Interviewer: The target is UPF0146 protein MOIL_01034 from Euryarchaeota, possibly one domain of it: MFRFNNLAEYIIKNYSGMVVEIGVGYNFYVGKALYEKMQYFATDIKEIKNPPFNMVIDDVFDPDLPLYEGAKLLLSINPPEEIQPAICELGRTVSSSVIIKPLNDETIDFKRYYKEVSIINYKKSHFYELKSPR

The starting binder is a nanobody: EVQLLESGGGEVQPGGSLRLSCAASGFTFSDYAMSWYRQAPGKQREWVSVISKGGNTFYAESVKGRFTISRDNAKNTLYLQMSSLRAEDTAVYYCAKLDPKNLHDLTVYWGQGTLVTVKP

Here is the predicted structure of the unmutated complex.
């Protein structure tokens, strides 16, 4: 629980501009910390009932690119490995940084997609930050 | 009921090519992302490739540039064209339907598998 609050704190401290959470499912912890403090919305491939923030139905495998134009950060929590390439390709396509917090450290090779890849340990929150050159 | 039947496996020399097919039935094929997985002897099943409903394709790094996933929605058939095969590609290959409750909560339906053997 506090690891999601610390992830949100890191994002608020290090990013300004639009943040899109991809595949929010029913994990609202980070979005609840972000949506009143910065420009934020979430996506998922199916309608998610009663999120406390704006949500758009979109499929990261077939994304509606205009939704993401101007995004500074794409965020995904616990994405399966099958989904991670699509998140990275979307980030590259719209020139956004990407944060992935994987379940059990199951990751693809992020360096195949971004030149600047960092493993971040922020107040016991562990995640990968893939930085856009800009 | 979901039915997935793979075919096209066999023995091949290093550098060779094979085309796998998967006949799908029991669901509206065009409504779902489809995938290939593989399981080498003594290893866990691993993801190989995904093709979306809209035809966008994604690959595991170990096969990118060598394998091509495709689908024919009119024939309810998924394909995997494999080229430049290597010994490490030896595995049982599984066709899979990805049925998400949400993006990160996937139910995966598996076929029976087809064996691909690349001679050392």
């Amino acid at each position: 629980m506090f690891r999601f609050n610390n992830l949100a704190e890191y994002i608020i401290k290090n990013y300004s501009g639009m943040v899109v959470e991809i595949g929010v499912g029913y994990n609202f912890y980070v979005g609840k910390a972000l949506y009143e403090k910065m420009q934020y919305f979430a996506t998922d491939i199916k309608e998610i009932k009663n999120p406390p923030f704006n949500m758009v139905i979109d499929d990261v495998f077939d994304p509606d690119l205009p939704l993401y134009e101007g995004a500074k950060l794409l965020l995904s929590i616990n994405p399966p490995e099958e989904i991670q390439p699509a998140i990275c390709e979307l980030g590259r396509t719209v020139s956004s940084s990407v944060i992935i917090k994987p379940l059990n450290d199951e990751t693809i090779d992020f360096k195949r997609y971004y030149k600047e890849v960092s493993i971040i340990n922020y107040k016991k929150s562990h995640f990968y930050e893939l930085k856009s050159p800009r | 009921e979901v039915q997935l039947l793979e075919s096209g496996g066999g023995e091949v020399q290093p550098g060779g090519s094979l085309r796998l097919s998967c006949a799908a039935s029991g669901f509206t094929f065009s409504d779902y992302a489809m995938s290939w997985y593989r399981q080498a002897p003594g290893k866990q099943r691993e993801w190989v490739s995904v093709i979306s409903k809209g035809g966008n394709t994604f690959y595991a790094e170990s096969v990118k540039g060598r394998f091509t996933i495709s689908r024919d929605n009119a024939k309810n058939t998924l394909y995997l064209q494999m080229s430049s095969l290597r010994a490490e590609d030896t595995a049982v290959y599984y066709c899979a339907k990805l049925d998400p409750k949400n993006l990160h909560d996937l139910t995966v339906y598996w076929g029976q598998g087809t064996l691909v053997t690349v001679k050392p």

Where do they meet?

Designer: The structures are models, so every effect on binding is a prediction, not a measurement. Numbering is sequential along each chain, not an antibody scheme.

In the binder's CDR2, V50, S52 and F58 gather around target F61, while S52, G54 and N56 hydrogen-bond to target D62. Framework residues Y37 and W47 meet a target helix at E82. In CDR3, P100, N102, L103 and H104 lie against the target loops around G23, I45 and P79.

Interviewer: Each trial is compared with the incumbent, the best design so far. What about S to F at position 52 with Y to V at position 59?

Designer: The pair is predicted to bind far worse, and no reliable pose emerges. Binder S52 originally touches target F61 and bonds to D62, whereas binder Y59 only grazes target Y113. This trial cannot separate the replacements.

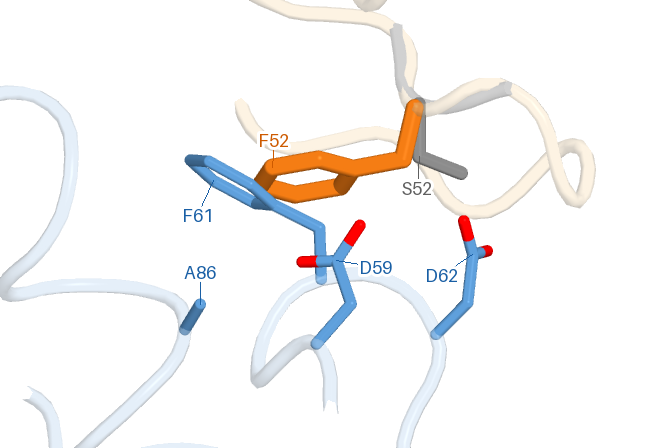
S to F at position 52, overlaid on the earlier pose, with the old side chain gray, the new orange, and target D59, F61, D62 and A86 blue. Here and below, any dashes link polar atoms that lie close in one sampled model; the text counts only contacts that most of the models share.

Interviewer: N to S at position 102 with L to F at position 103?

Designer: Predicted binding is about the same. Binder residue 102 shifts from target G25 to K46, and residue 103 trades target V60 for I22, P79 and P80. Binder H104 loses target G23, so gains and losses may cancel.

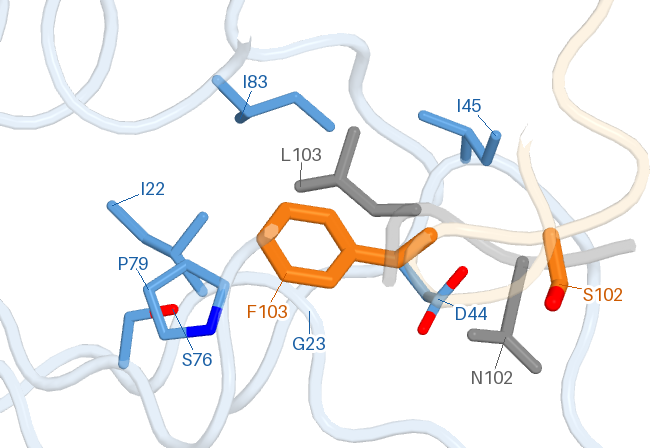
N to S at position 102 and L to F at position 103, near target I22, G23 and P79.

Interviewer: S to N at position 52?

Designer: A large predicted loss. The binder has no dependable placement. Asparagine can form hydrogen bonds, but may be too long for serine's place beside target D62.

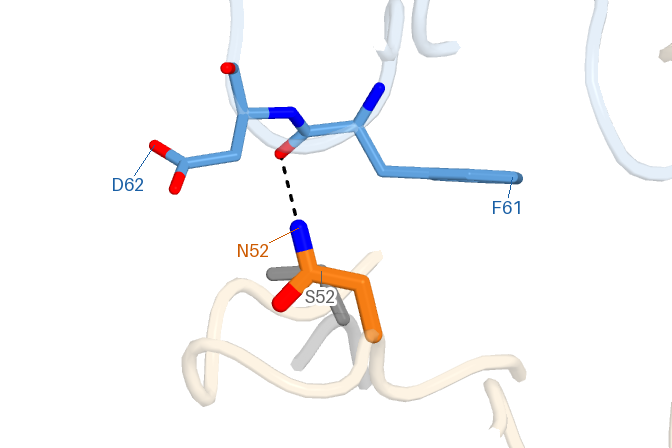
S to N at position 52, with target F61 and D62.

Interviewer: S to T at position 52?

Designer: This is also predicted to weaken binding greatly, leaving the pose uncertain. Threonine keeps a hydroxyl and adds just a methyl, which suggests very little room beside target F61 and D62.

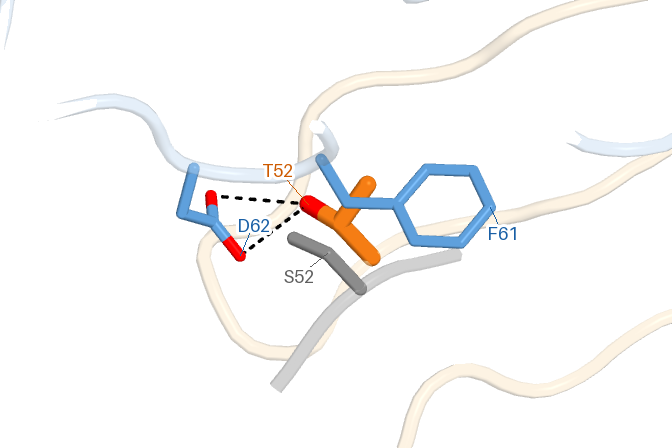
S to T at position 52, with target F61 and D62.

Interviewer: N to S at position 102 alone?

Designer: The modelled interaction is essentially unchanged. Serine gives up target G25 and merely brushes D44, I45 and I48, so asparagine probably contributes little.

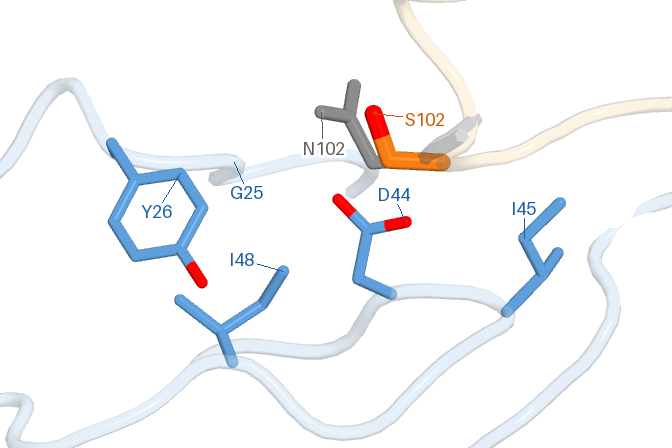
N to S at position 102, near target G25, D44, I45 and I48.

Interviewer: F to K at position 58 with H to S at position 104?

Designer: The modelled interface deteriorates sharply, with no trustworthy pose. The binder loses a phenyl ring covering target F61, P85, A86 and E89, and a histidine bonded to target S76 and the G23 and I77 backbones. Either could be responsible.

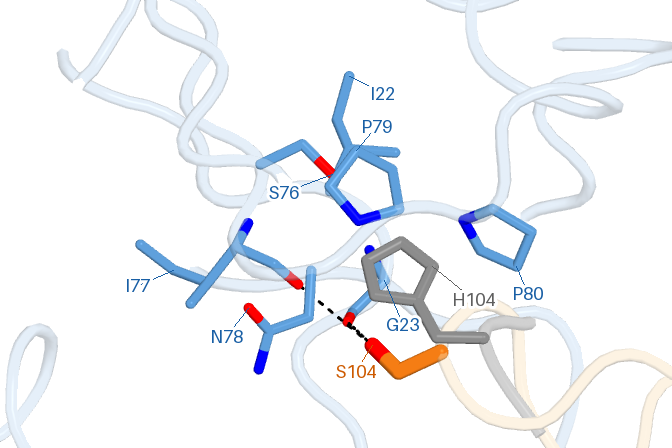
H to S at position 104, near target G23, S76 and I77.

Interviewer: S to R at position 52 with D to N at position 99?

Designer: This variant is predicted to bind much worse and cannot be placed confidently. Binder D99 hardly reaches target K46. Arginine crowding target F61 and D62 would fit the earlier trials, though its effect is not isolated.

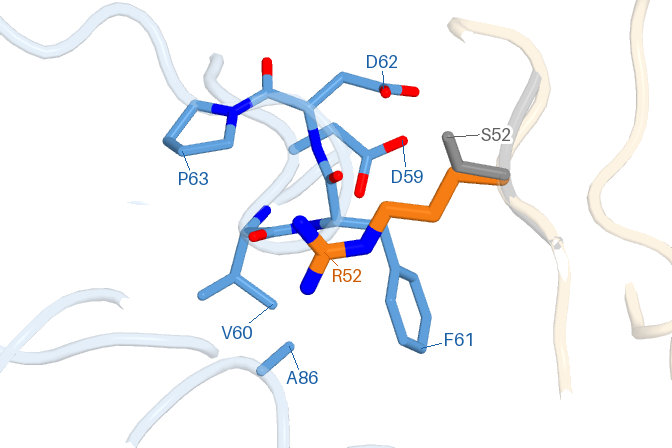
S to R at position 52, overlaid on the earlier pose, near target F61 and D62.

Interviewer: A to I at position 33?

Designer: That is predicted to strengthen binding, and it displaces the starting design as incumbent. This CDR1 alanine has no steady contact, but the longer, nonpolar isoleucine reaches target F61, plausibly burying more of its ring. Binder K53 also gains a backbone hydrogen bond to target D62.

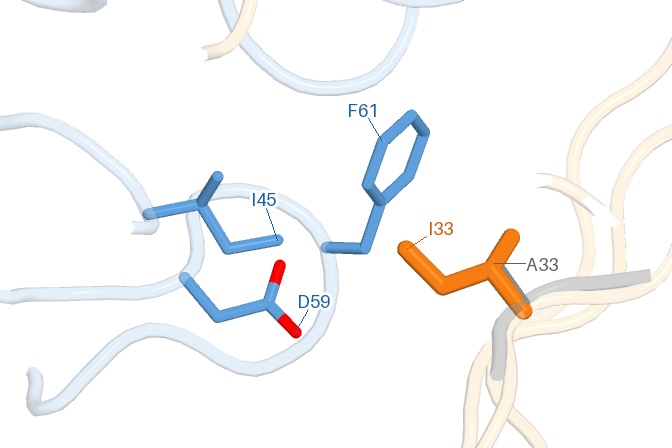
A to I at position 33, with target I45, D59 and F61.

Interviewer: N to F at position 102?

Designer: The modelled interface improves, and F102 is carried forward with I33. Phenylalanine keeps the contact with target G25 and adds Y26 and I48. Those aromatic and aliphatic neighbours probably suit a ring better than a small amide.

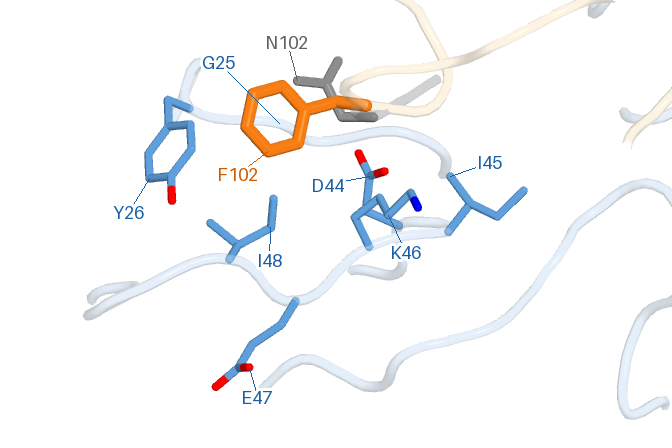
N to F at position 102, near target G25, Y26 and I48.

Interviewer: S to D at position 52?

Designer: The modelled interaction gets far weaker. Aspartate still touches target F61 but brings negative charge close to target D59. Binder residues 52 and 54 lose their hydrogen bonds to target D62, and binder K53 loses its salt bridge to D59. Repulsion likely unsettles the loop.

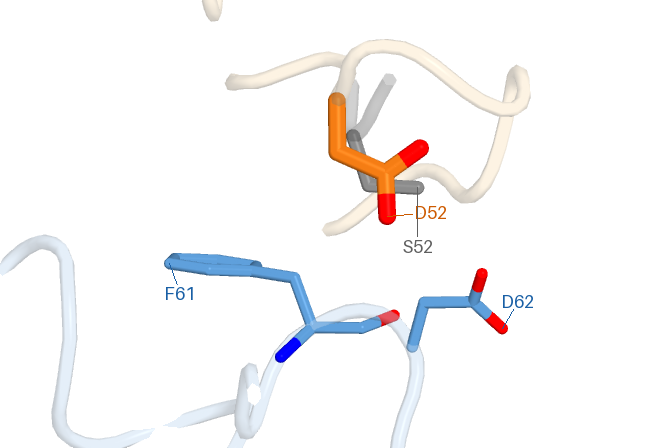
S to D at position 52, with target F61 and D62.

Interviewer: H to T at position 104?

Designer: Predicted binding holds level, and the incumbent stays. Threonine rests against target G23, N78 and P80 without histidine's hydrogen bonds, while binder L103 picks up target I22. Those bonds appear dispensable.

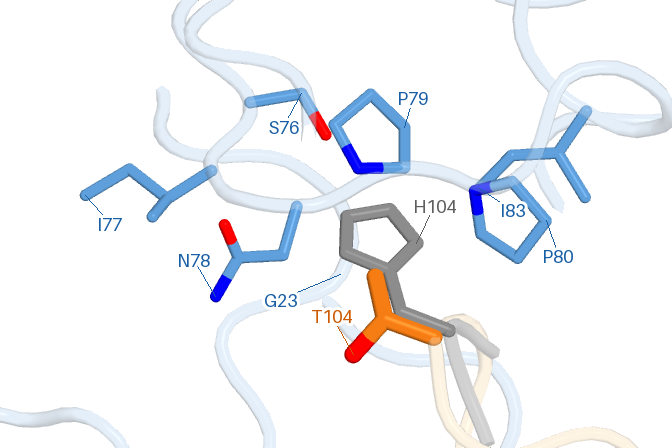
H to T at position 104, near target G23, N78 and P80.

Interviewer: F to L at position 58?

Designer: A predicted loss. Leucine retains target A86 and E89 but misses F61 and P85, and binder Y37 and W47 let go of target E82. Being hydrophobic seems insufficient here without the ring's reach.

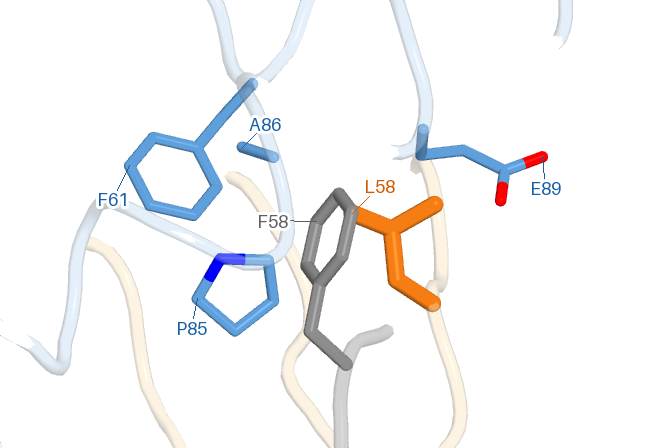
F to L at position 58, with target F61, P85, A86 and E89.

Interviewer: P to F at position 100 with H to M at position 104?

Designer: Together they give a predicted gain, and both join the incumbent. Where proline touches target I45, phenylalanine also reaches F61 and I83. Methionine forgoes histidine's hydrogen bonds but stays against target G23 and P79, and binder L103 gains target I22. Added hydrophobic burial may explain it, but neither replacement can take sole credit.

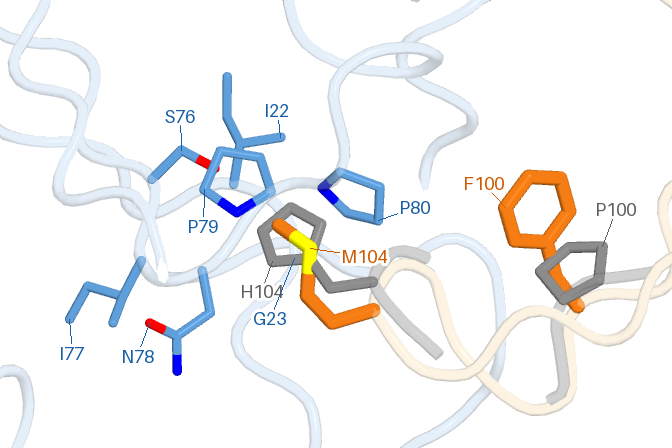
H to M at position 104 and P to F at position 100, with target I22, G23 and P79.

Interviewer: S to F at position 52, by itself?

Designer: It is predicted to bind far worse. The ring touches target F61, but binder residues 52, 53 and 54 lose their hydrogen bonds to target D62, and binder V50 loses target F61. The bulk apparently pushes CDR2 out of position.

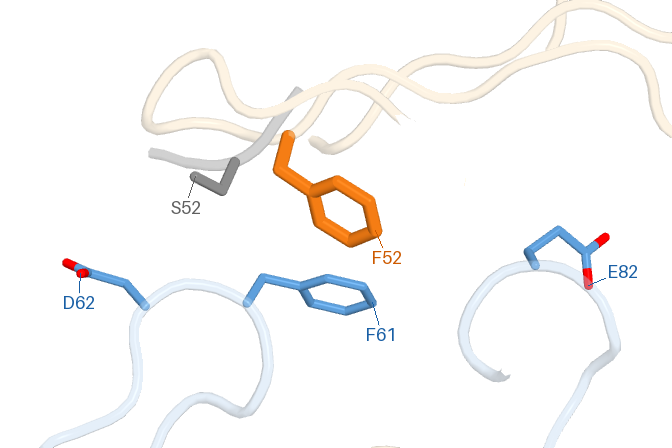
S to F at position 52, with target F61, D62 and E82.

Interviewer: F to Q at position 58 with F to N at position 102?

Designer: The modelled interface deteriorates severely. Of the rings' target contacts, glutamine keeps only P85 and asparagine only G25. Earlier single replacements favor phenylalanine at each position, so both changes may contribute.

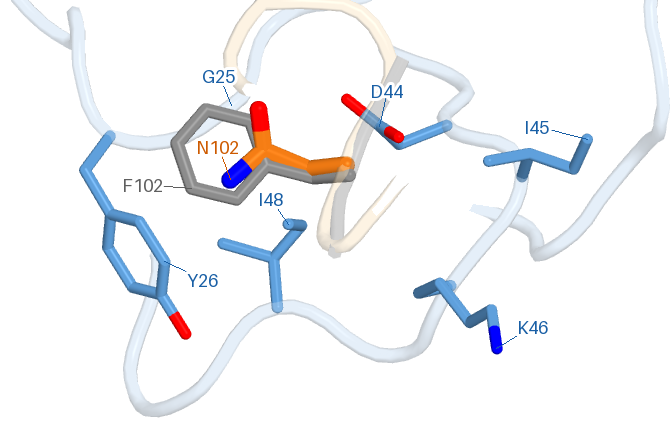
F to N at position 102, near target G25, Y26 and I48.

Interviewer: F to Y at position 102?

Designer: No real change in binding is predicted, so phenylalanine stays. Tyrosine covers the same target residues, G25, Y26 and I48, suggesting that the ring matters and the hydroxyl adds little.

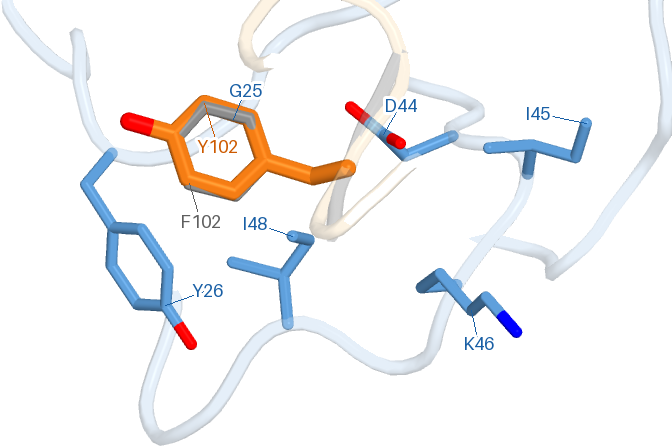
F to Y at position 102, near target G25, Y26 and I48.

Interviewer: F to E at position 58 with F to Y at position 100?

Designer: These are predicted to weaken binding greatly. Glutamate keeps packing only against target P85 and sits near the like-charged target E89. Tyrosine retains target F61 and I83, loses I45 and gains a backbone hydrogen bond to K46. Lost packing and repulsion are plausible causes, though each replacement's share is unknown.

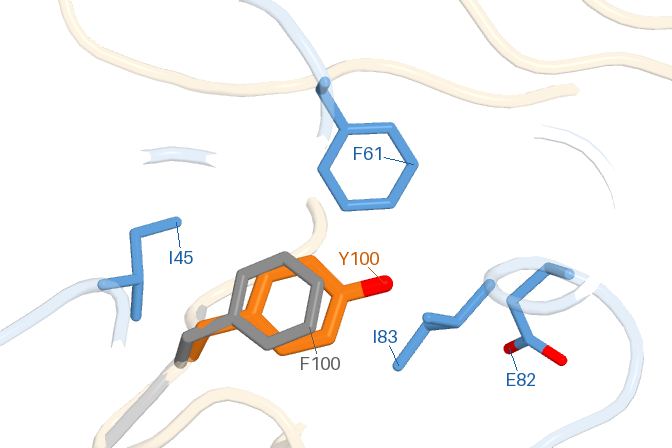
F to Y at position 100, with target I45, F61, E82 and I83.

Interviewer: Which design ranks highest overall?

Designer: The one carrying I33, F100, F102 and M104, which is predicted to bind far better than the start and has a confidently modelled interface: EVQLLESGGGEVQPGGSLRLSCAASGFTFSDYIMSWYRQAPGKQREWVSVISKGGNTFYAESVKGRFTISRDNAKNTLYLQMSSLRAEDTAVYYCAKLDFKFLMDLTVYWGQGTLVTVKP

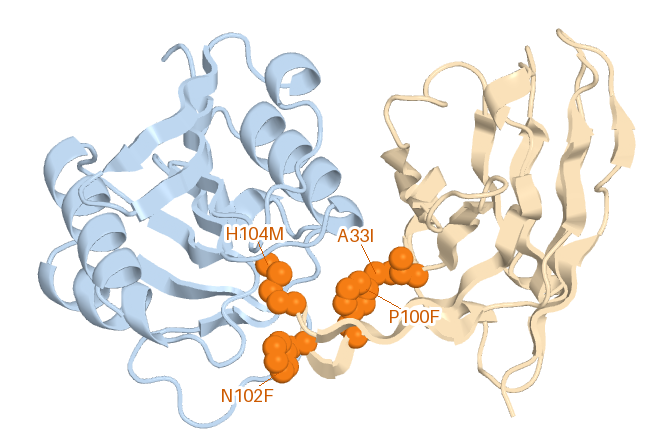
The whole final complex, target pale blue and binder pale orange, with side chains that differ from the start as orange spheres.

Interviewer: What does this target want from a binder?

Designer: The predictions favor enclosing target F61 with the binder's nonpolar I33, V50, F58 and F100, while preserving CDR2's hydrogen bonds to target D62 and the framework's contacts with target E82.

In CDR3, they favor phenylalanine or tyrosine at position 102, against target Y26 and I48. Binder position 103 accommodates leucine or, alongside S102, phenylalanine. Position 104 tolerates threonine in place of histidine, while M104 and F100 are supported only as a pair.

CDR2 looks less forgiving. The predictions favor keeping serine at position 52, avoiding larger, branched or charged side chains, and keeping phenylalanine at position 58 to span target F61 and the neighbouring helix. Negative charge looks unsuitable at both positions, which lie near target D59 and E89 respectively.